Sequence changes in a nanobody against an iron-sulfur cluster assembly accessory protein

The target was an iron-sulfur cluster assembly accessory protein: MLTVTATAKEKLKETLQEQTTDPEEAIRLIPDPSDPNQLSFTLDKEKEGDHVVESEDGRKVLLVAPDLAPALGEMVMDYQETPEGAGYTISKLAPGK

The starting nanobody, numbered sequentially along its chain, was: QVQLVESGGGLVQAGGSLRLSCAASGRTSSILKVAWFRRAPGKEREFVAAIHWFVVTTYYTDSVKGRFTISRDHAKNTVSLQMNSLRPEDTAVYYCAASELNRDGPDEYDSWGQGTRVTVSA

This is the structural model for those sequences.
């Protein structure tokens, strides 16, 4: 199962608050249409079989379709600010601690 | 909506360098990625490089790898294309384009700039 950090959940919620007033809309993780080895986002509502990530207050913030979820099962989504830019990262969980 | 304005084009000799800039304005918080495309006279527009705004990654077409670098500045509203070791075949009008978060499924690029001309003389 994709792990989403608290920081990433809060940034997803902030993005949703800016993009929509519909509380049923969340960010859906999708393959990048220009590069299937990369990921991108769209706005969508929950569909049957989705993996749903909620912010701490119970708002649905991220949707992952059941056909994409297995590929992400050992990965962590975080949000980082670096000198090169700020954004989400999706990476494998490091071995050990 | 997002508006994009390119700048930094010009005339440069082969082997030289040029830095293009793409300034974004309007509803920039929706930007997912920014890309540069180019169109040489008589040819179709081709992809050059992209930077993901939301997911920190970059990618390039093969012919520019190692010579061009796409970057985003700290303000998040400007994307640059550093072009080194320029060749006459890099001559084209360069366009920036942005993909935005939307509900209609993935549309690769929703907004386009007007273009900036780059001419590389032998």
């Amino acid at each position: 199962m994709l792990t989403v950090t608290a920081t990433a959940k809060e940034k997803l919620k902030e993005t949703l608050q800016e993009q929509t007033t519909d509380p049923e809309e969340a960010i859906r993780l999708i393959p990048d249409p220009s590069d299937p080895n990369q990921l991108s986002f769209t706005l969508d509502k929950e569909k049957e079989g989705d993996h749903v990530v909620e912010s701490e207050d119970g708002r649905k913030v991220l949707l992952v379709a059941p056909d994409l979820a297995p590929a992400l099962g050992e990965m962590v989504m975080d949000y980082q600010e670096t000198p090169e830019g700020a954004g989400y990262t999706i990476s494998k969980l490091a071995p050990g601690k | 909506q997002v508006q994009l304005v390119e700048s930094g084009g010009g005339l440069v000799q082969a082997g030289g360098s040029l830095r293009l800039s793409c300034a974004a304005s309007g509803r920039t918080s929706s930007i997912l990625k920014v890309a540069w495309f180019r169109r040489a006279p008589g040819k179709e527009r081709e992809f050059v490089a992209a930077i993901h705004w939301f997911v920190v990654t970059t990618y390039y077409t093969d012919s520019v790898k190692g010579r061009f670098t796409i970057s985003r500045d700290h303000a998040k509203n400007t994307v640059s294309l550093q072009m080194n070791s320029l060749r006459p075949e890099d001559t084209a009008v360069y366009y920036c384009a942005a993909s935005e978060l939307n509900r209609d499924g993935p549309d690769e690029y929703d907004s386009w700039g007007q273009g900036t001309r780059v001419t590389v003389s032998a």

Every structure and effect described here came from computed models and comparisons between them, not from measurement.

The first variant combined R27->T in CDR1 with L101->W and N102->I in CDR3. R27 had hydrogen-bonded to target E18 and Q19, L101 had rested against target Q19, F41, T42 and L43, and the N102 backbone had bonded to the last two. Predicted affinity following these changes turned out lower than for the start, which remained the incumbent. No reliable complex emerged, so crowding by the bulky tryptophan was only one possible cause.

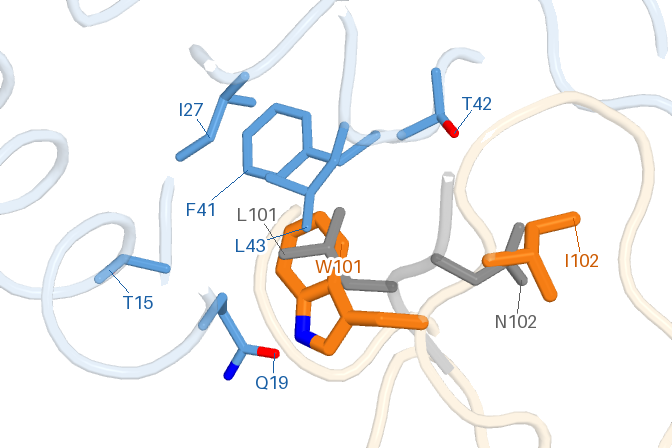
L101->W and N102->I, with old side chains in gray, new ones in orange, and target residues including Q19, F41 and L43 in blue. The close-ups each come from a single predicted structure, whose polar contacts are dashed; the text follows the consensus of the predictions, so the two can differ.

The second variant carried L101->H, R103->N and E108->Q in CDR3. Beyond the leucine's packing, R103 had touched target L43 and formed a salt bridge with E25, while E108 had grazed target P33 and S34. Once these were in the sequence, expected affinity was far lower. The binder could not be placed reliably, perhaps because a hydrophobic contact and a charge pair went together.

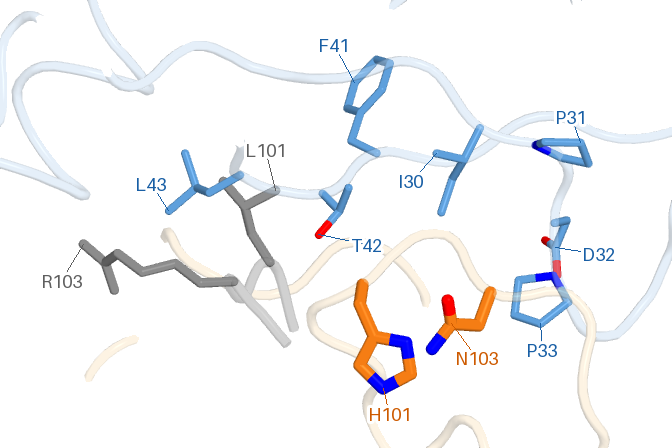
L101->H and R103->N overlaid on the earlier pose, near target I30, F41 and L43.

In CDR1, S29->G, S30->D and L32->D replaced residues that had, respectively, bonded to target Q19, brushed it, and leaned on target F41. The combination likely disfavored complex formation. The model left the pose uncertain, though putting a carboxylate against an aromatic ring was plausibly costly.

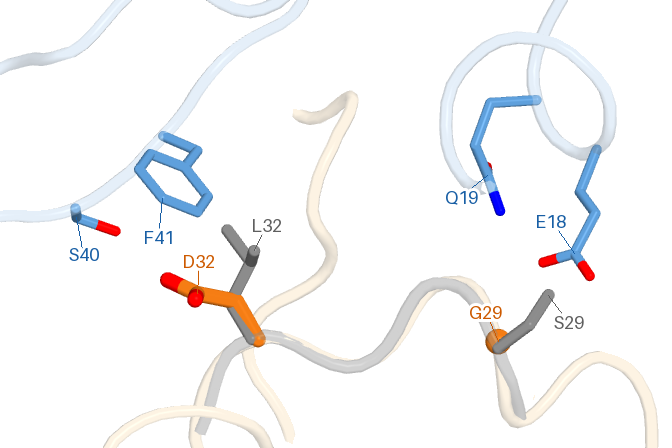
S29->G and L32->D overlaid on the earlier pose, near target Q19 and F41.

T58->S altered a CDR2 residue with no lasting target contact. The resulting binder was predicted to hold about as tightly as the incumbent, which was kept. Serine made no lasting contact either, so the missing methyl group probably mattered little.

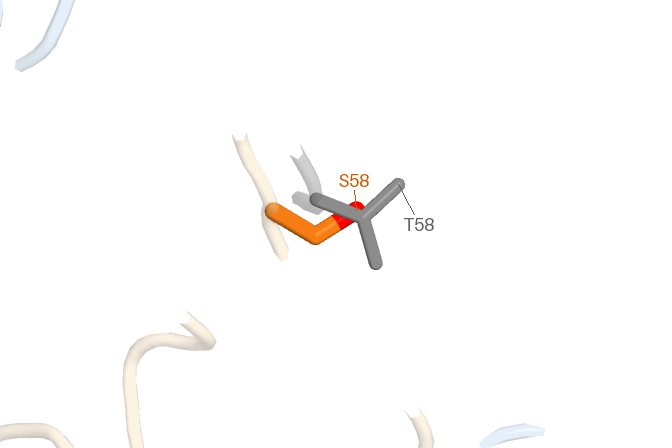
T58->S, with no target residue close enough to draw.

R27->L, F54->L and R103->K spanned all three binding loops. The arginines had supplied polar contacts to target E18, Q19 and E25, while F54 in CDR2 had nestled among target T15, F41 and Y88 and bonded to the Y88 backbone. These changes seemed to leave modelled affinity lower. Without a dependable pose, their effects could not be separated.

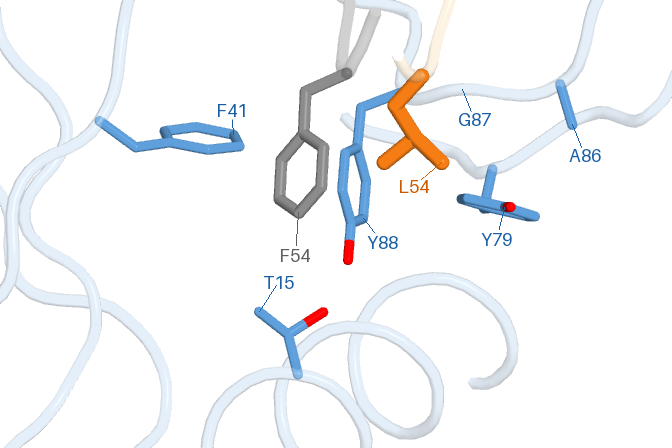
F54->L overlaid on the earlier pose, near target T15, F41 and Y88.

R27->N, on its own, shortened the side chain that had reached target Q19 and the E18 backbone. After this change, the binder was predicted to bind more loosely. Its placement was unresolved, but asparagine may have lacked the reach or charge of arginine, as did threonine and leucine.

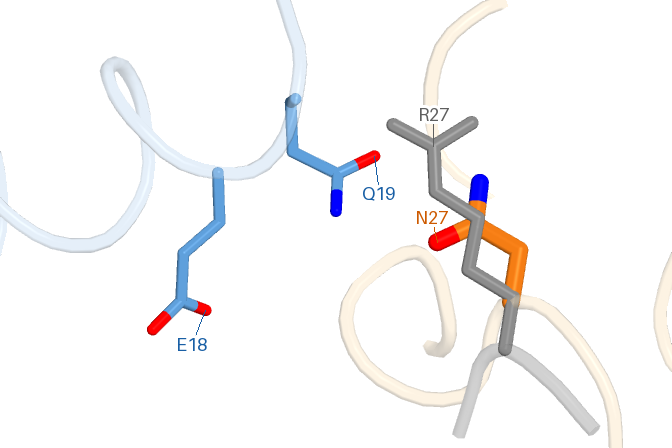
R27->N beside target E18 and Q19.

F54->V removed the ring that had lain against target T15, F41 and Y88. Computed affinity turned out higher, and this variant became the incumbent. V54 now met target L39, S40 and F41, binder W53 took over the backbone bond to target Y88, and binder V55 reached target L39 and I90. Binder H52 lost its bond to target D32. The gain probably came from CDR2 resettling to cover more of the hydrophobic surface around target L39.

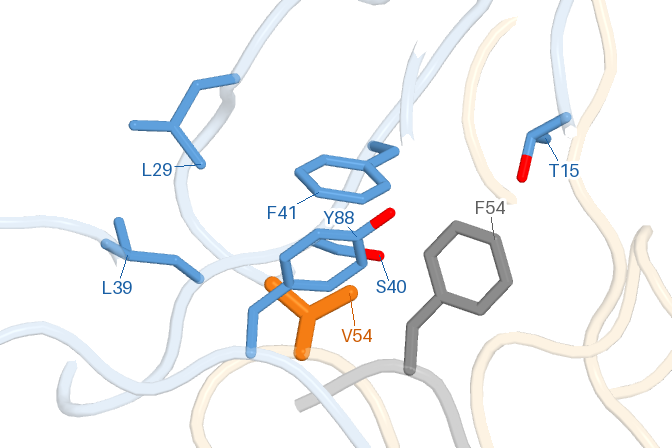
F54->V among target L39, S40, F41 and Y88.

K33->S, L101->T and N102->V followed. K33 had formed a salt bridge with target D32 and a hydrogen bond with S34, while the CDR3 pair had held the target strand around L43. With these in place, predicted affinity was far lower. No trustworthy pose was found, but lost charge pairing and a smaller, more polar residue at 101 were both plausible causes.

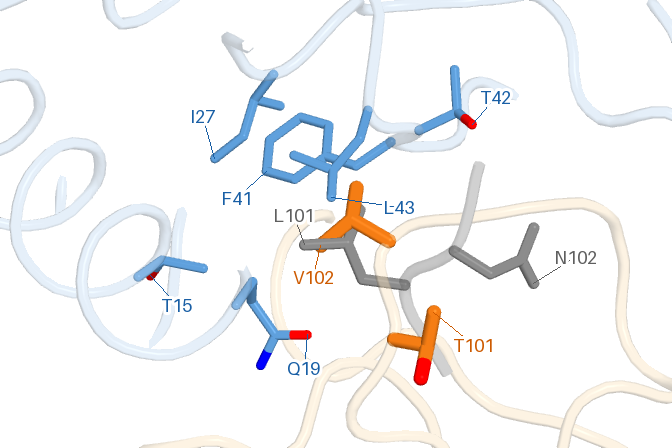
L101->T and N102->V near target F41, T42 and L43.

V55->M lengthened a CDR2 side chain that had touched target L39 and I90. It likely left complex formation about unaffected, and valine stayed. Methionine kept both contacts and added a backbone bond to target Y88, a gain perhaps offset by the cost of ordering a flexible side chain.

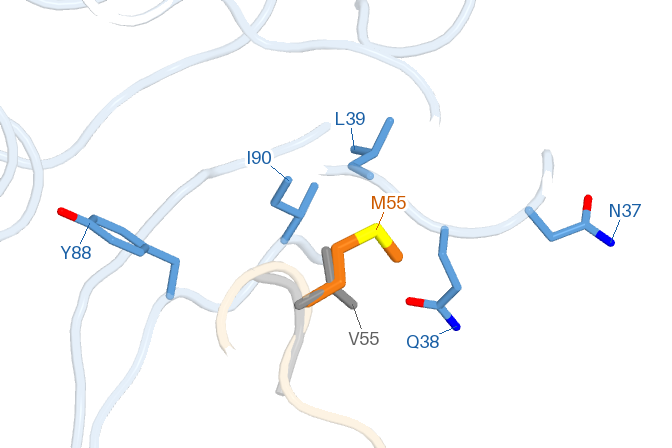
V55->M near target L39, Y88 and I90.

L32->T replaced the CDR1 leucine lying against target F41. The result was modelled as a looser binder than the incumbent. Threonine only skimmed target S40, and CDR2 rearranged, gaining a hydrogen bond to target Q38 while losing one to D35. The shorter, more polar residue apparently could not cover the target's aromatic ring.

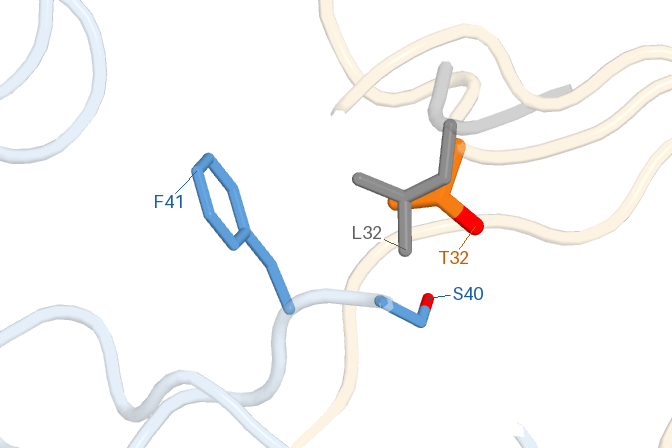
L32->T beside target S40 and F41.

S30->H enlarged a CDR1 residue that had made only glancing contact with target Q19. It appeared to leave computed affinity far lower, with no well-defined pose. So slight an original contact did not explain the loss, although there may have been no room for a ring.

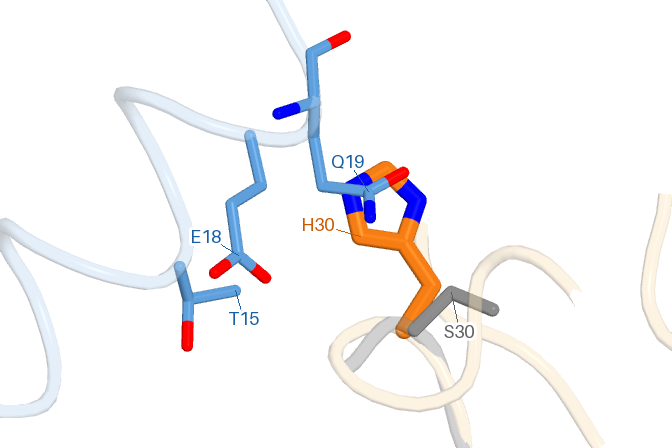
S30->H overlaid on the earlier pose, near target T15, E18 and Q19.

S29->N changed the neighboring serine, which had hydrogen-bonded to target E18 and Q19. Afterward, the binder was expected to bind much more loosely. The new contacts were uncertain, but a small hydroxyl may have fitted against the target helix where a larger amide could not.

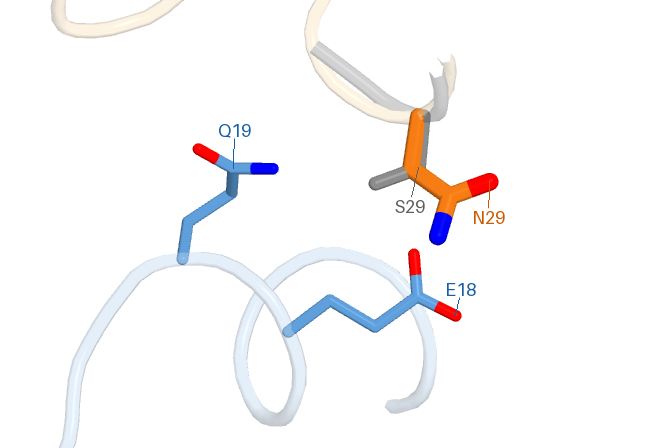
S29->N overlaid on the earlier pose, beside target E18 and Q19.

V56->A, L101->M and R103->N came together. V56 in CDR2 had covered target G87 and bonded to the Y88 backbone, L101 had sat between target Q19 and L43, and R103 had paired with target E25. Predicted affinity turned out far lower. No convincing complex formed in the model. The salt bridge was a suspect, but R103 was never changed alone.

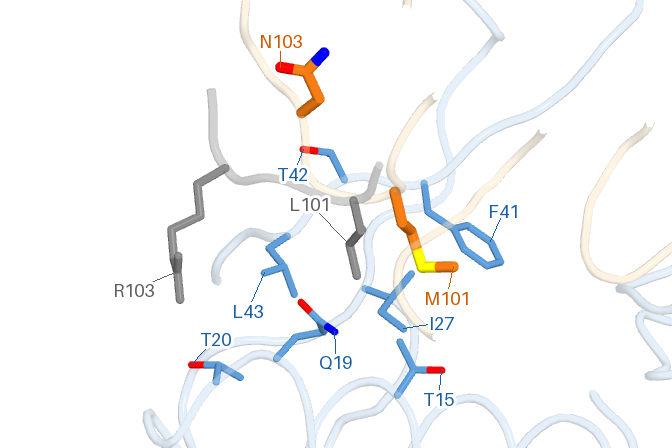
L101->M and R103->N overlaid on the earlier pose, near target Q19, F41 and L43.

Another variant joined V54->F and V55->I in CDR2 with P106->S in CDR3. V54 had contacted target L39, S40 and F41, V55 target L39 and I90, and P106 target I30 and P33. Once these were in the sequence, predicted affinity was far higher, and all three passed into the new incumbent. F54 regained its original contacts, while I55 took the site that V54 had occupied. Binder H52 gained a bond to target S40, although S106 made no lasting contact, binder L32 left target F41, and binder S29 lost its bond to target E18. Filling both hydrophobic sites at once was a likely explanation, but no single change could be credited.

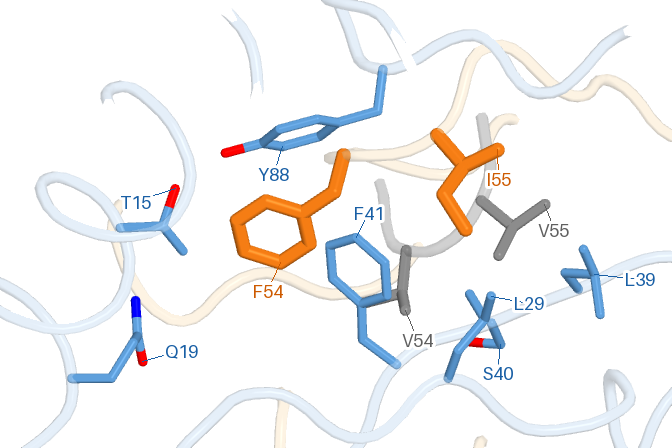
V54->F and V55->I near target L39, F41 and Y88, with the old binder overlaid on the new pose.

N102->R changed a CDR3 residue that had bonded backbone to backbone with target L43. It likely made little difference to complex formation and was not kept. Arginine preserved that bond and added one from its backbone to target T42, suggesting that this position worked mainly through its main chain.

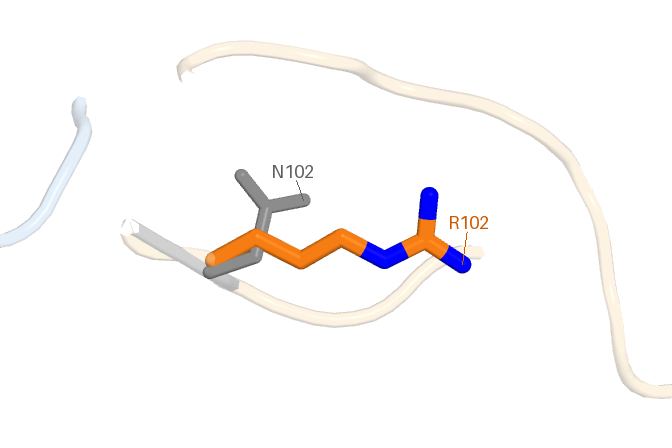
N102->R, with no target residue close enough to draw.

F54->Y added a hydroxyl to the ring seated among target T15, F41 and Y88. This binder was computed to be about as tight as the incumbent, which stayed. The contacts were the same, so the shared ring presumably did the work.

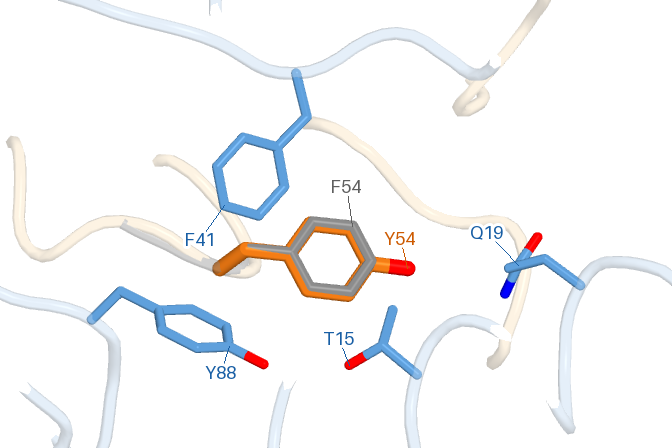
F54->Y among target T15, F41 and Y88.

I55->L was then combined with N102->G and D107->P. I55 had covered target L39 through F41, N102 had bonded to target L43, and D107 in CDR3 had touched target P33 and bonded to S34, despite the like charge of target D32 nearby. The changes seemed to leave predicted affinity far lower. L55 additionally reached target Y88 and I90, and binder K33 gained a bond to target S34, but G102 lost its backbone bond and P107 had no steady partner. Flexible glycine, rigid proline or both may have distorted CDR3.

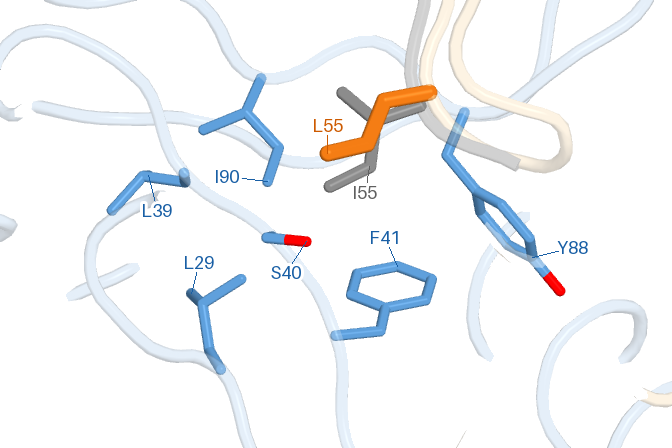
I55->L near target L39, F41, Y88 and I90.

I55->L was also tried with V56->I and N102->S. Alongside the contacts of I55 and N102 just described, V56 had lain against target T82, G87 and T89 and bonded to Y88. After these changes, the binder was predicted to bind about as before, and the incumbent stood. L55 again spread further, I56 traded target T82 for A86, and both I56 and S102 kept their backbone bonds, while framework R72 lost its bond to target A86. This pointed to the CDR3 changes, more than leucine, as the preceding variant's problem.

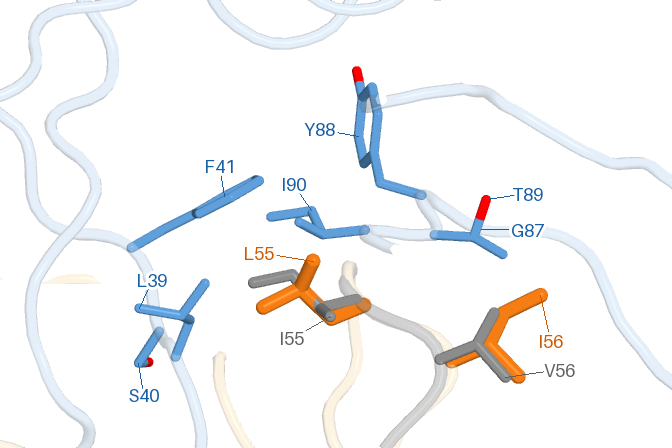
V56->I and I55->L near target L39, F41, G87 and T89.

The best design overall differed from the start only by V55->I and P106->S, and was predicted to bind far more tightly: QVQLVESGGGLVQAGGSLRLSCAASGRTSSILKVAWFRRAPGKEREFVAAIHWFIVTTYYTDSVKGRFTISRDHAKNTVSLQMNSLRPEDTAVYYCAASELNRDGSDEYDSWGQGTRVTVSA

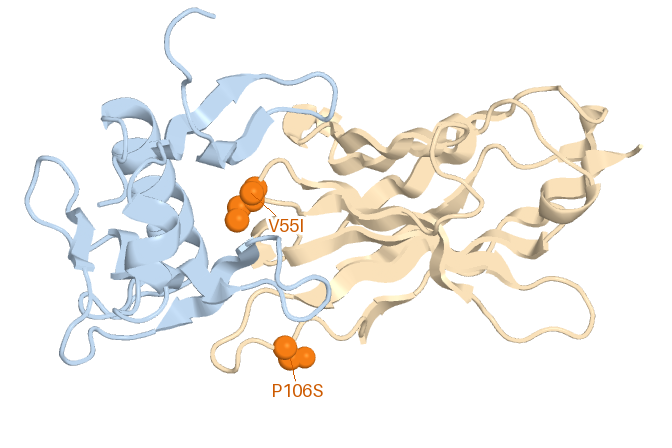
The final complex, with the target pale blue, the binder pale orange and side chains that differ from the start as orange spheres.

The predictions favored a binder that covered the target's hydrophobic strands and paired with their backbones. In CDR2, that meant phenylalanine or tyrosine at 54 against target T15, F41 and Y88, a branched hydrophobic residue such as isoleucine at 55 over target L39, and another at 56 bonding to the target Y88 backbone. In CDR3, they favored leucine at 101, a backbone bond from 102 to target L43, and arginine at 103 opposite target E25, although the evidence for 101 and 103 came only from combined changes. Around this core, the preferred design kept small serines at 29 and 30 and lysine at 33 opposite target D32. The models argued against enlarging those serines, shortening R27, making L32 polar, or introducing glycine at 102 together with proline at 107.